# Nanobody substitutions against holo-[acyl-carrier-protein] synthase

The target was holo-[acyl-carrier-protein] synthase from Bacillota: MRGIGVDIVDLDRLDIDNLHFVERILTVEEYQIFRMIHTQQRKLEFLGGRFAGKEAYLKAHHTGLGGIDFHDIQILNDETGCPYLNDKKAHISISHEKKYAIAFVVLEE

The starting nanobody, numbered sequentially along its chain, was: QLQLVESGGGLVQAGGSMRLSCAASRNVYFMTVGWHRQAPGKQRELVAKILGSGTKYADSVKGRFTISRDNTKNTVYLQMNSLKVEDTAVYYCAAYDFDEGKTYWGQGTQVTVSS

All structures and binding outcomes described here were predicted by computation, not measured.

## CDR1 and CDR2 against the target's helix and strands

Model output for the first mutant, T32N, indicated impaired binding. In the parent, the nanobody's Thr32 in CDR1 hydrogen-bonded to the backbone of target Asn77 and rested against Asp78 and Glu79. The mutant could not be placed reliably on the target. Asparagine can also form hydrogen bonds, but its longer reach may have fitted this spot poorly.

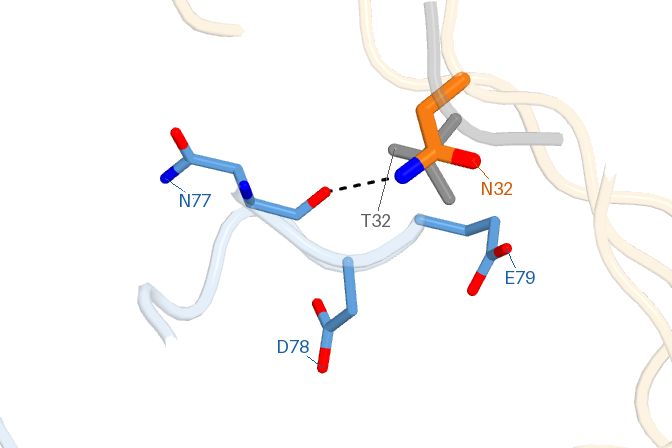
T32N beside target Asn77, Asp78 and Glu79, with the old side chain in gray, the new one in orange and target residues in blue. Here and below, any dashes link polar atoms that lie close in one sampled model; only those that persist from model to model count as bonds in the text.

The prediction for F30Y/D99K gave its effect on binding as unfavorable. Phe30 in CDR1 had lain against target helix residues Gln32 and Met36. Asp99 in CDR3 had touched target Ile37 and hydrogen-bonded to the side chain and backbone of His38. Lysine reversed the charge and probably disrupted those bonds, but with paired substitutions and no dependable structure, the blame could not be assigned.

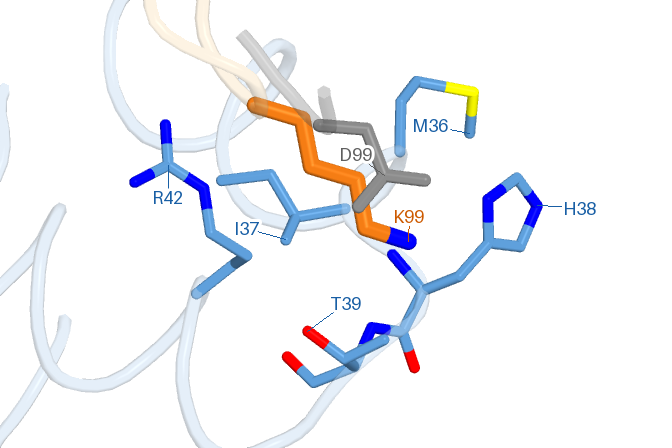
D99K laid onto the parent's pose, near target Ile37, His38 and Arg42.

All told, the F30N/V33T mutant was predicted to bind more weakly. Both substitutions made CDR1 more polar, and no trustworthy complex emerged. The nanobody's Val33 had only grazed target Glu79, so losing the Phe30 ring from target Gln32 and Met36 seemed the likelier cause, although neither substitution was tested alone.

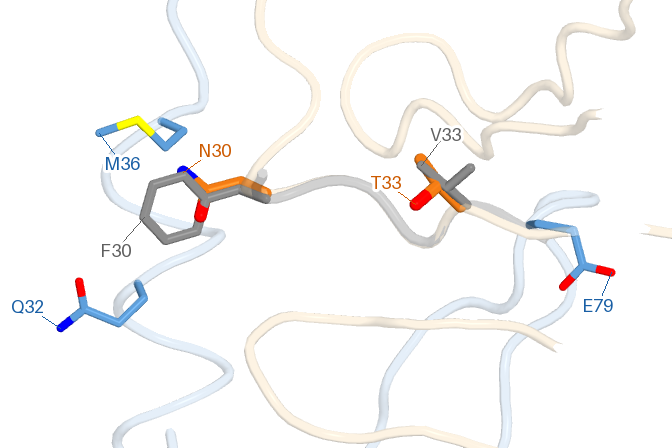
F30N/V33T laid onto the parent's pose, with target Gln32, Met36 and Glu79.

For K49N, the model pointed to impaired binding. Lys49 in CDR2 had made only glancing contact with target Asp78, Glu79 and Tyr84, and the mutant's placement was uncertain. Removing a positive charge near acidic residues might have cost some attraction, but such faint contacts did not explain the result.

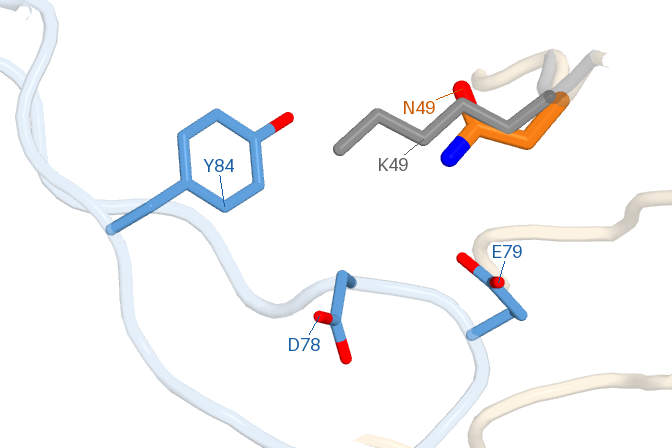
K49N superimposed on the parent's pose, near target Asp78, Glu79 and Tyr84.

## CDR3 and CDR1 around target Phe46 and Glu79

The computed effect of A94H/F98N on binding was unfavorable. In CDR3, Ala94 had sat against target Glu79, while Phe98 had leaned on target Phe46 and hydrogen-bonded through its backbone to Arg42. The mutant had no reliable pose. Histidine may have crowded the first site, or asparagine may have given up useful aromatic packing at the second. The starting design remained the parent.

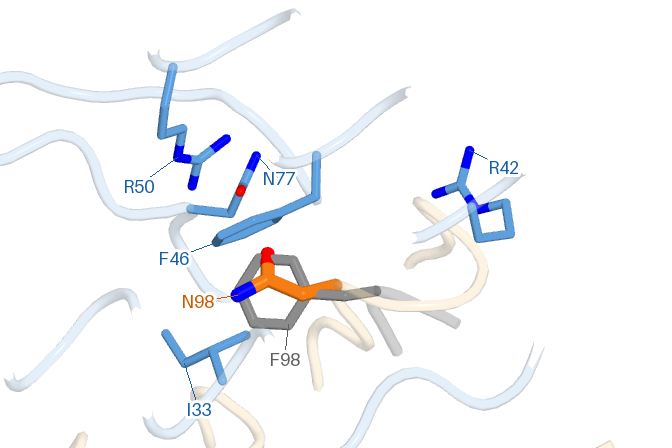
F98N laid onto the parent's pose, among target Ile33, Arg42, Phe46 and Asn77.

Overall, the F30H/F98Y mutant was predicted to bind far more strongly, and it became the parent. The nanobody's His30 kept the contact with target Met36 but lost Gln32. Its Tyr98 retained the Phe46 packing and the backbone bond to Arg42, added packing against target Ile33 and Asn77, and hydrogen-bonded to the Asn77 backbone. Elsewhere in CDR3, Thr103 gained a bond to the backbone of target Gly81, and Tyr96 lost touch with target Thr80.

Tyrosine plausibly suited position 98 because its ring could meet hydrophobic helix residues while its hydroxyl reached a strand's backbone. This mutant alone could not divide the credit between the substitutions.

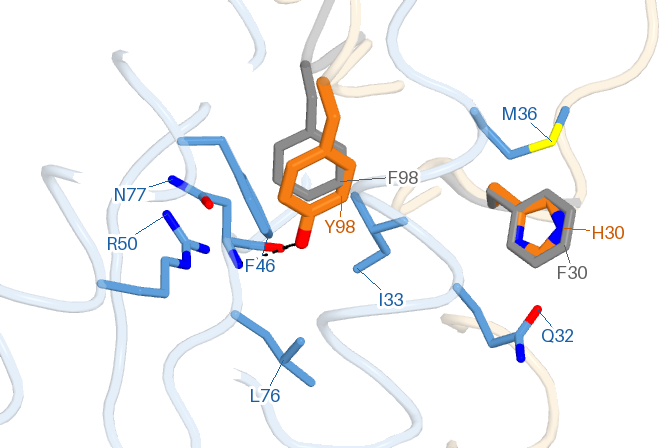
F30H/F98Y with target Gln32, Ile33, Met36, Phe46 and Asn77.

Model output for G34R showed severely impaired binding. Gly34 in CDR1 had just brushed target Glu79, and the mutant found no convincing pose. Arginine near a glutamate can look like an easy salt bridge, but there was probably no room for so large a side chain where the parent had none.

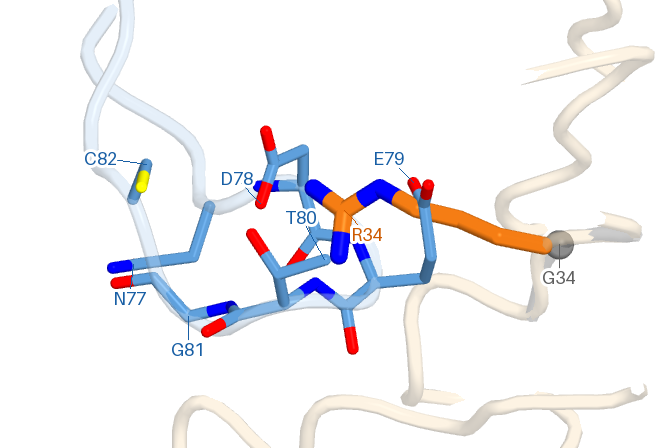
G34R laid onto the parent's pose, beside the target stretch from Asn77 to Cys82.

The predicted effect of Y29F/T103S on binding was favorable, and both substitutions were carried forward. Neither tyrosine nor phenylalanine at CDR1 position 29 made lasting contact with the target. In CDR3, Ser103 did what threonine had done, touching target Thr80 and hydrogen-bonding to the backbone of Glu79, Thr80 and Gly81. The threonine methyl group thus appeared dispensable, but the unchanged contacts left the gain unexplained.

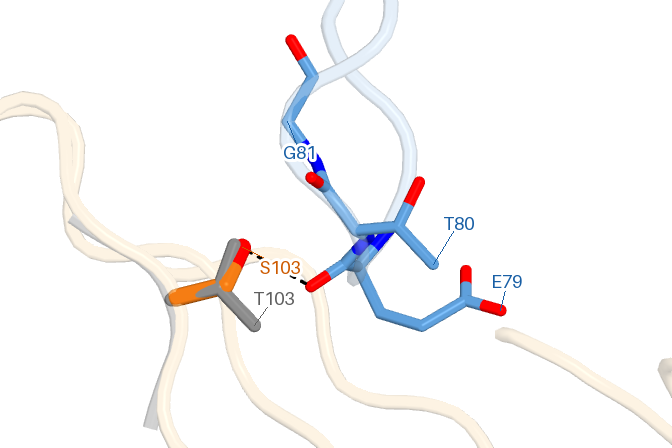
T103S against target Glu79, Thr80 and Gly81.

All told, the Y96N mutant was expected to bind far more weakly than this new parent. Tyr96 in CDR3 had spread across target Asn77, Glu79 and Gly81. No dependable complex was obtained with asparagine, which was probably too small to cover the surface that the flat ring had covered.

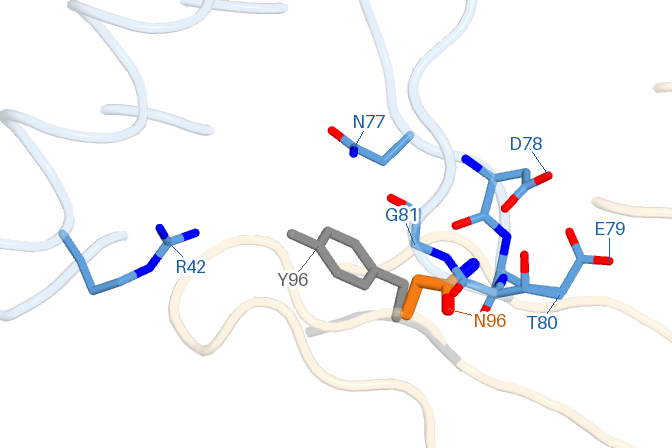
Y96N superimposed on the parent's pose, near target Asn77, Glu79 and Gly81.

For V33R/A94K, the model indicated greatly impaired binding. The nanobody's Val33 had lain at the edge of contact with target Glu79, and its Ala94 directly against it. The mutant could not be positioned with confidence. As with G34R, the bulk of long, basic side chains probably outweighed any attraction to the glutamate, though either substitution could have been responsible.

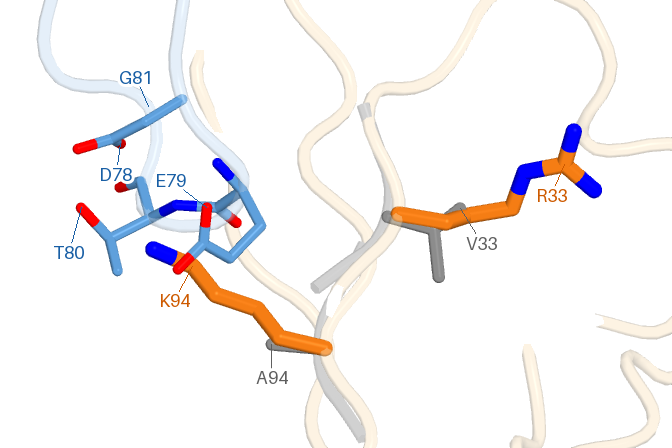
V33R/A94K laid onto the parent's pose, with target Asp78, Glu79, Thr80 and Gly81.

## The CDR3 aromatics, Asp99 and Leu51

The computed effect of Y98F on binding was unfavorable. The nanobody's Phe98 still nestled against target Ile33, Phe46 and Asn77 and kept its backbone bond to Arg42, but the hydrogen bond to the Asn77 backbone disappeared. By isolating the hydroxyl, this reversion supported the inference that F98Y had contributed to the earlier gain. The share of His30 remained unknown.

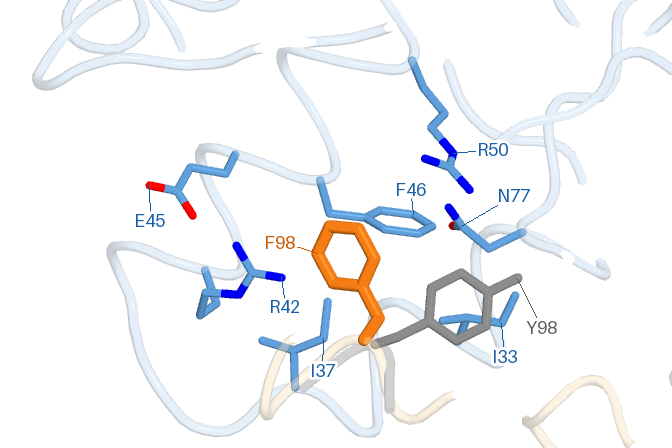
Y98F among target Ile33, Arg42, Phe46 and Asn77.

Taken together, L51G/Y96H was predicted to make binding much weaker. Leu51 in CDR2 had made hydrophobic contact with target Ile33 and Leu76, while the nanobody's Tyr96 had covered target Asn77, Glu79 and Gly81. Glycine removed the first side chain, and histidine offered a smaller, more polar ring for the second. Either could have cost packing, but there was no reliable pose to inspect.

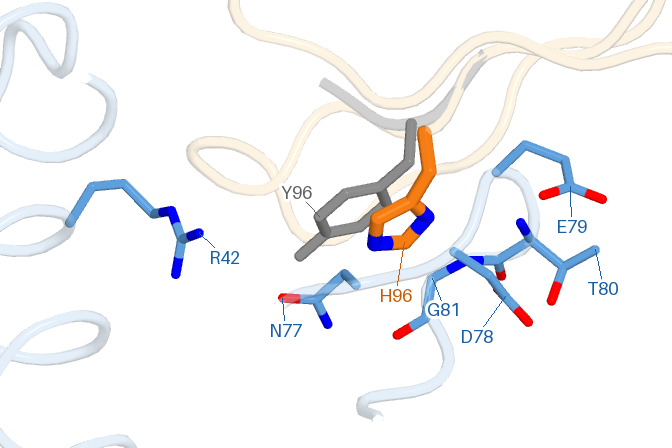
Y96H laid onto the parent's pose, near target Asn77, Glu79 and Gly81.

Model output for T32Q/D99L showed sharply impaired binding. The parent's Thr32 had bonded to the backbone of target Asn77, and its Asp99 to target His38 and, through its own backbone, Arg42. The mutant's pose was uncertain. Leucine has no side-chain group for hydrogen bonding, and glutamine, like asparagine before it, may have been too long for position 32.

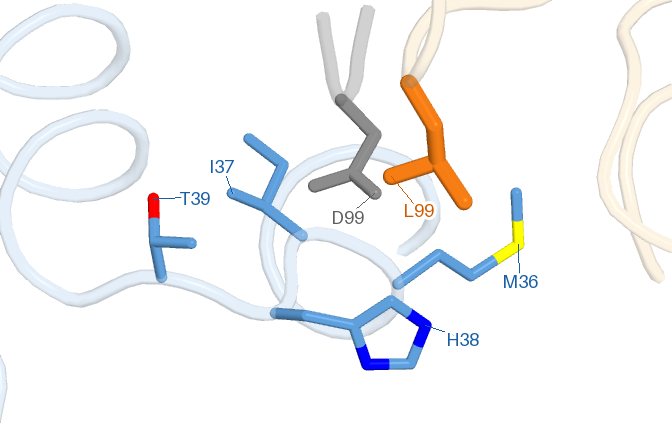
D99L beside target Met36, Ile37, His38 and Thr39.

The prediction for Y98R/D99N gave its effect on binding as strongly unfavorable. No credible complex showed what replaced the contacts of these CDR3 residues. Arginine exchanged the ring that had met target Ile33 and Phe46 for a positive charge near Arg42, probably a poor trade. Asparagine kept the shape of aspartate but lost its charge, which may have mattered beside target His38.

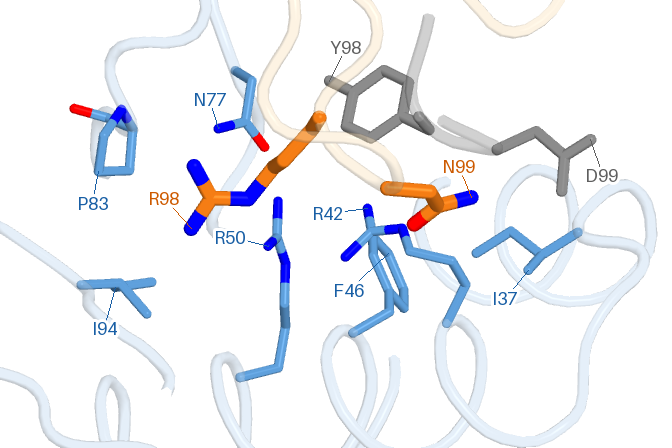
Y98R/D99N laid onto the parent's pose, with target Ile37, Arg42, Phe46, Arg50 and Asn77.

Overall, the L51I/Y98I mutant was computed to bind far more weakly. The nanobody's Ile98 touched target Ile33, Ile37 and Phe46 and kept the backbone bond to Arg42, but lost both the packing and the bond at Asn77. Its Ile51 kept target Leu76 while trading Ile33 for Asp78 and Tyr84, and its Lys49 came away from Tyr84. Hydrophobicity alone seemed insufficient at position 98, although the altered branching at position 51 could also have hurt.

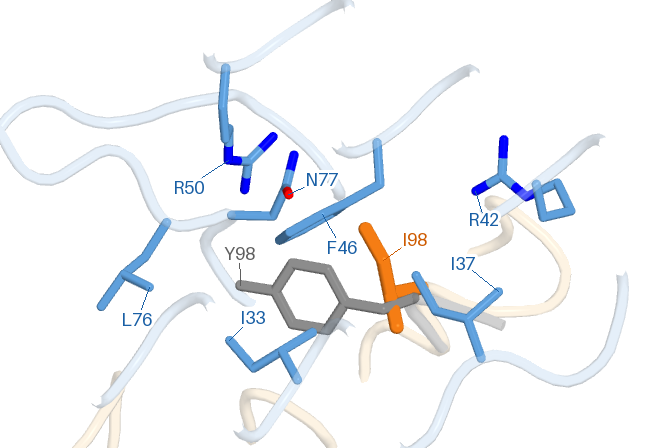
Y98I among target Ile33, Ile37, Phe46 and Asn77.

## Side chains facing target Glu79

For A94S, the model indicated impaired binding. The nanobody's Ser94 lay against target Glu79 as alanine had, without gaining a hydrogen bond to it, and its Lys49 lost contact with target Tyr84. Enclosing a hydroxyl without a partner may have been costly, and a tight site would also fit the losses in mutants carrying histidine or lysine here.

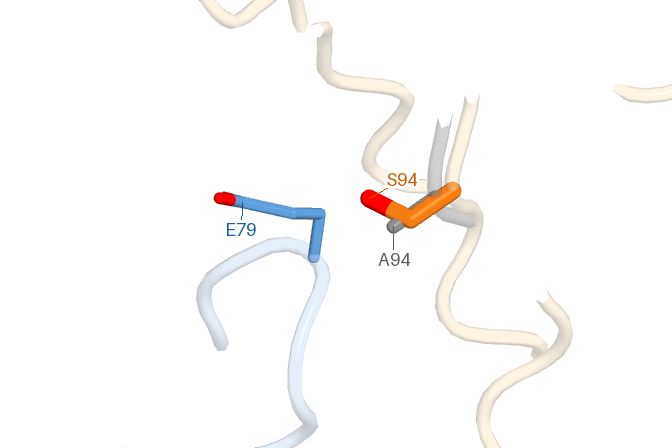
A94S next to target Glu79.

The predicted effect of K49N, now made in the parent carrying Y29F/F30H/F98Y/T103S, was favorable, and the substitution was kept. Lys49 in CDR2 had rested against target Asp78 and Tyr84, whereas Asn49 touched and hydrogen-bonded to target Glu79. The same substitution had been unfavorable in the starting design. The intervening changes may have seated the nanobody so that a short amide could reach the glutamate, a reminder that an outcome can depend on the parent.

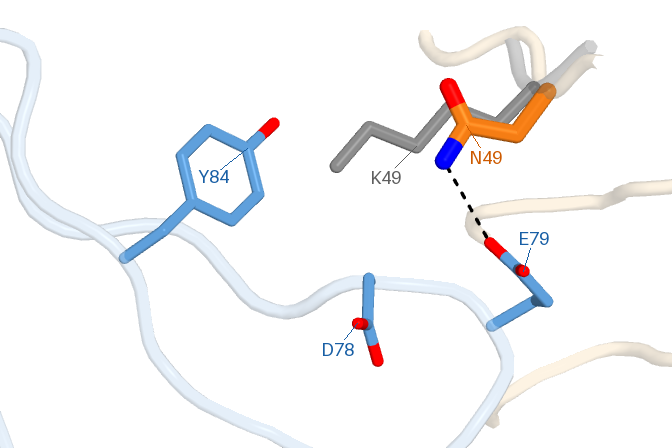
K49N with target Asp78, Glu79 and Tyr84.

## The interface as a whole

The best design carried Y29F/F30H/K49N/F98Y/T103S, had a confidently modelled interface and was predicted to bind far better than the start: QLQLVESGGGLVQAGGSMRLSCAASRNVFHMTVGWHRQAPGKQRELVANILGSGTKYADSVKGRFTISRDNTKNTVYLQMNSLKVEDTAVYYCAAYDYDEGKSYWGQGTQVTVSS

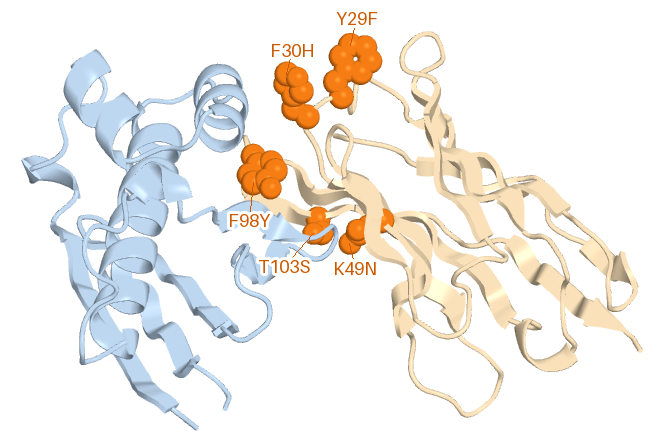
The whole final complex, with the target in pale blue, the nanobody in pale orange and side chains that differ from the start as orange spheres.

The predictions favored a binder that surrounded the target's Asn77 to Gly81 segment with close packing and uncharged hydrogen-bonding groups. Target Glu79 received bonds from framework His36 and, in the improved background, Asn49, while small Ala94 and aromatic Tyr96 lay against it. The nanobody's short, hydroxyl-bearing Thr32 and Ser103 bonded to the segment's backbone, and framework Trp105 met target Thr80. His36 and Trp105 were never varied.

Toward the target's helices, the predictions favored tyrosine at position 98, with its ring against target Ile33 and Phe46 and its hydroxyl reaching Asn77. They also supported keeping Asp99 beside target His38 and Leu51 against target Leu76, and accommodated His30 on target Met36, although these positions were only changed alongside others.

The predictions disfavored mutants that brought large basic residues to positions 33, 34 or 94, lengthened Thr32, enlarged Ala94 even modestly, or replaced Tyr96 or Tyr98. Around Glu79, fit and well-placed hydrogen bonds appeared to matter more than opposite charge.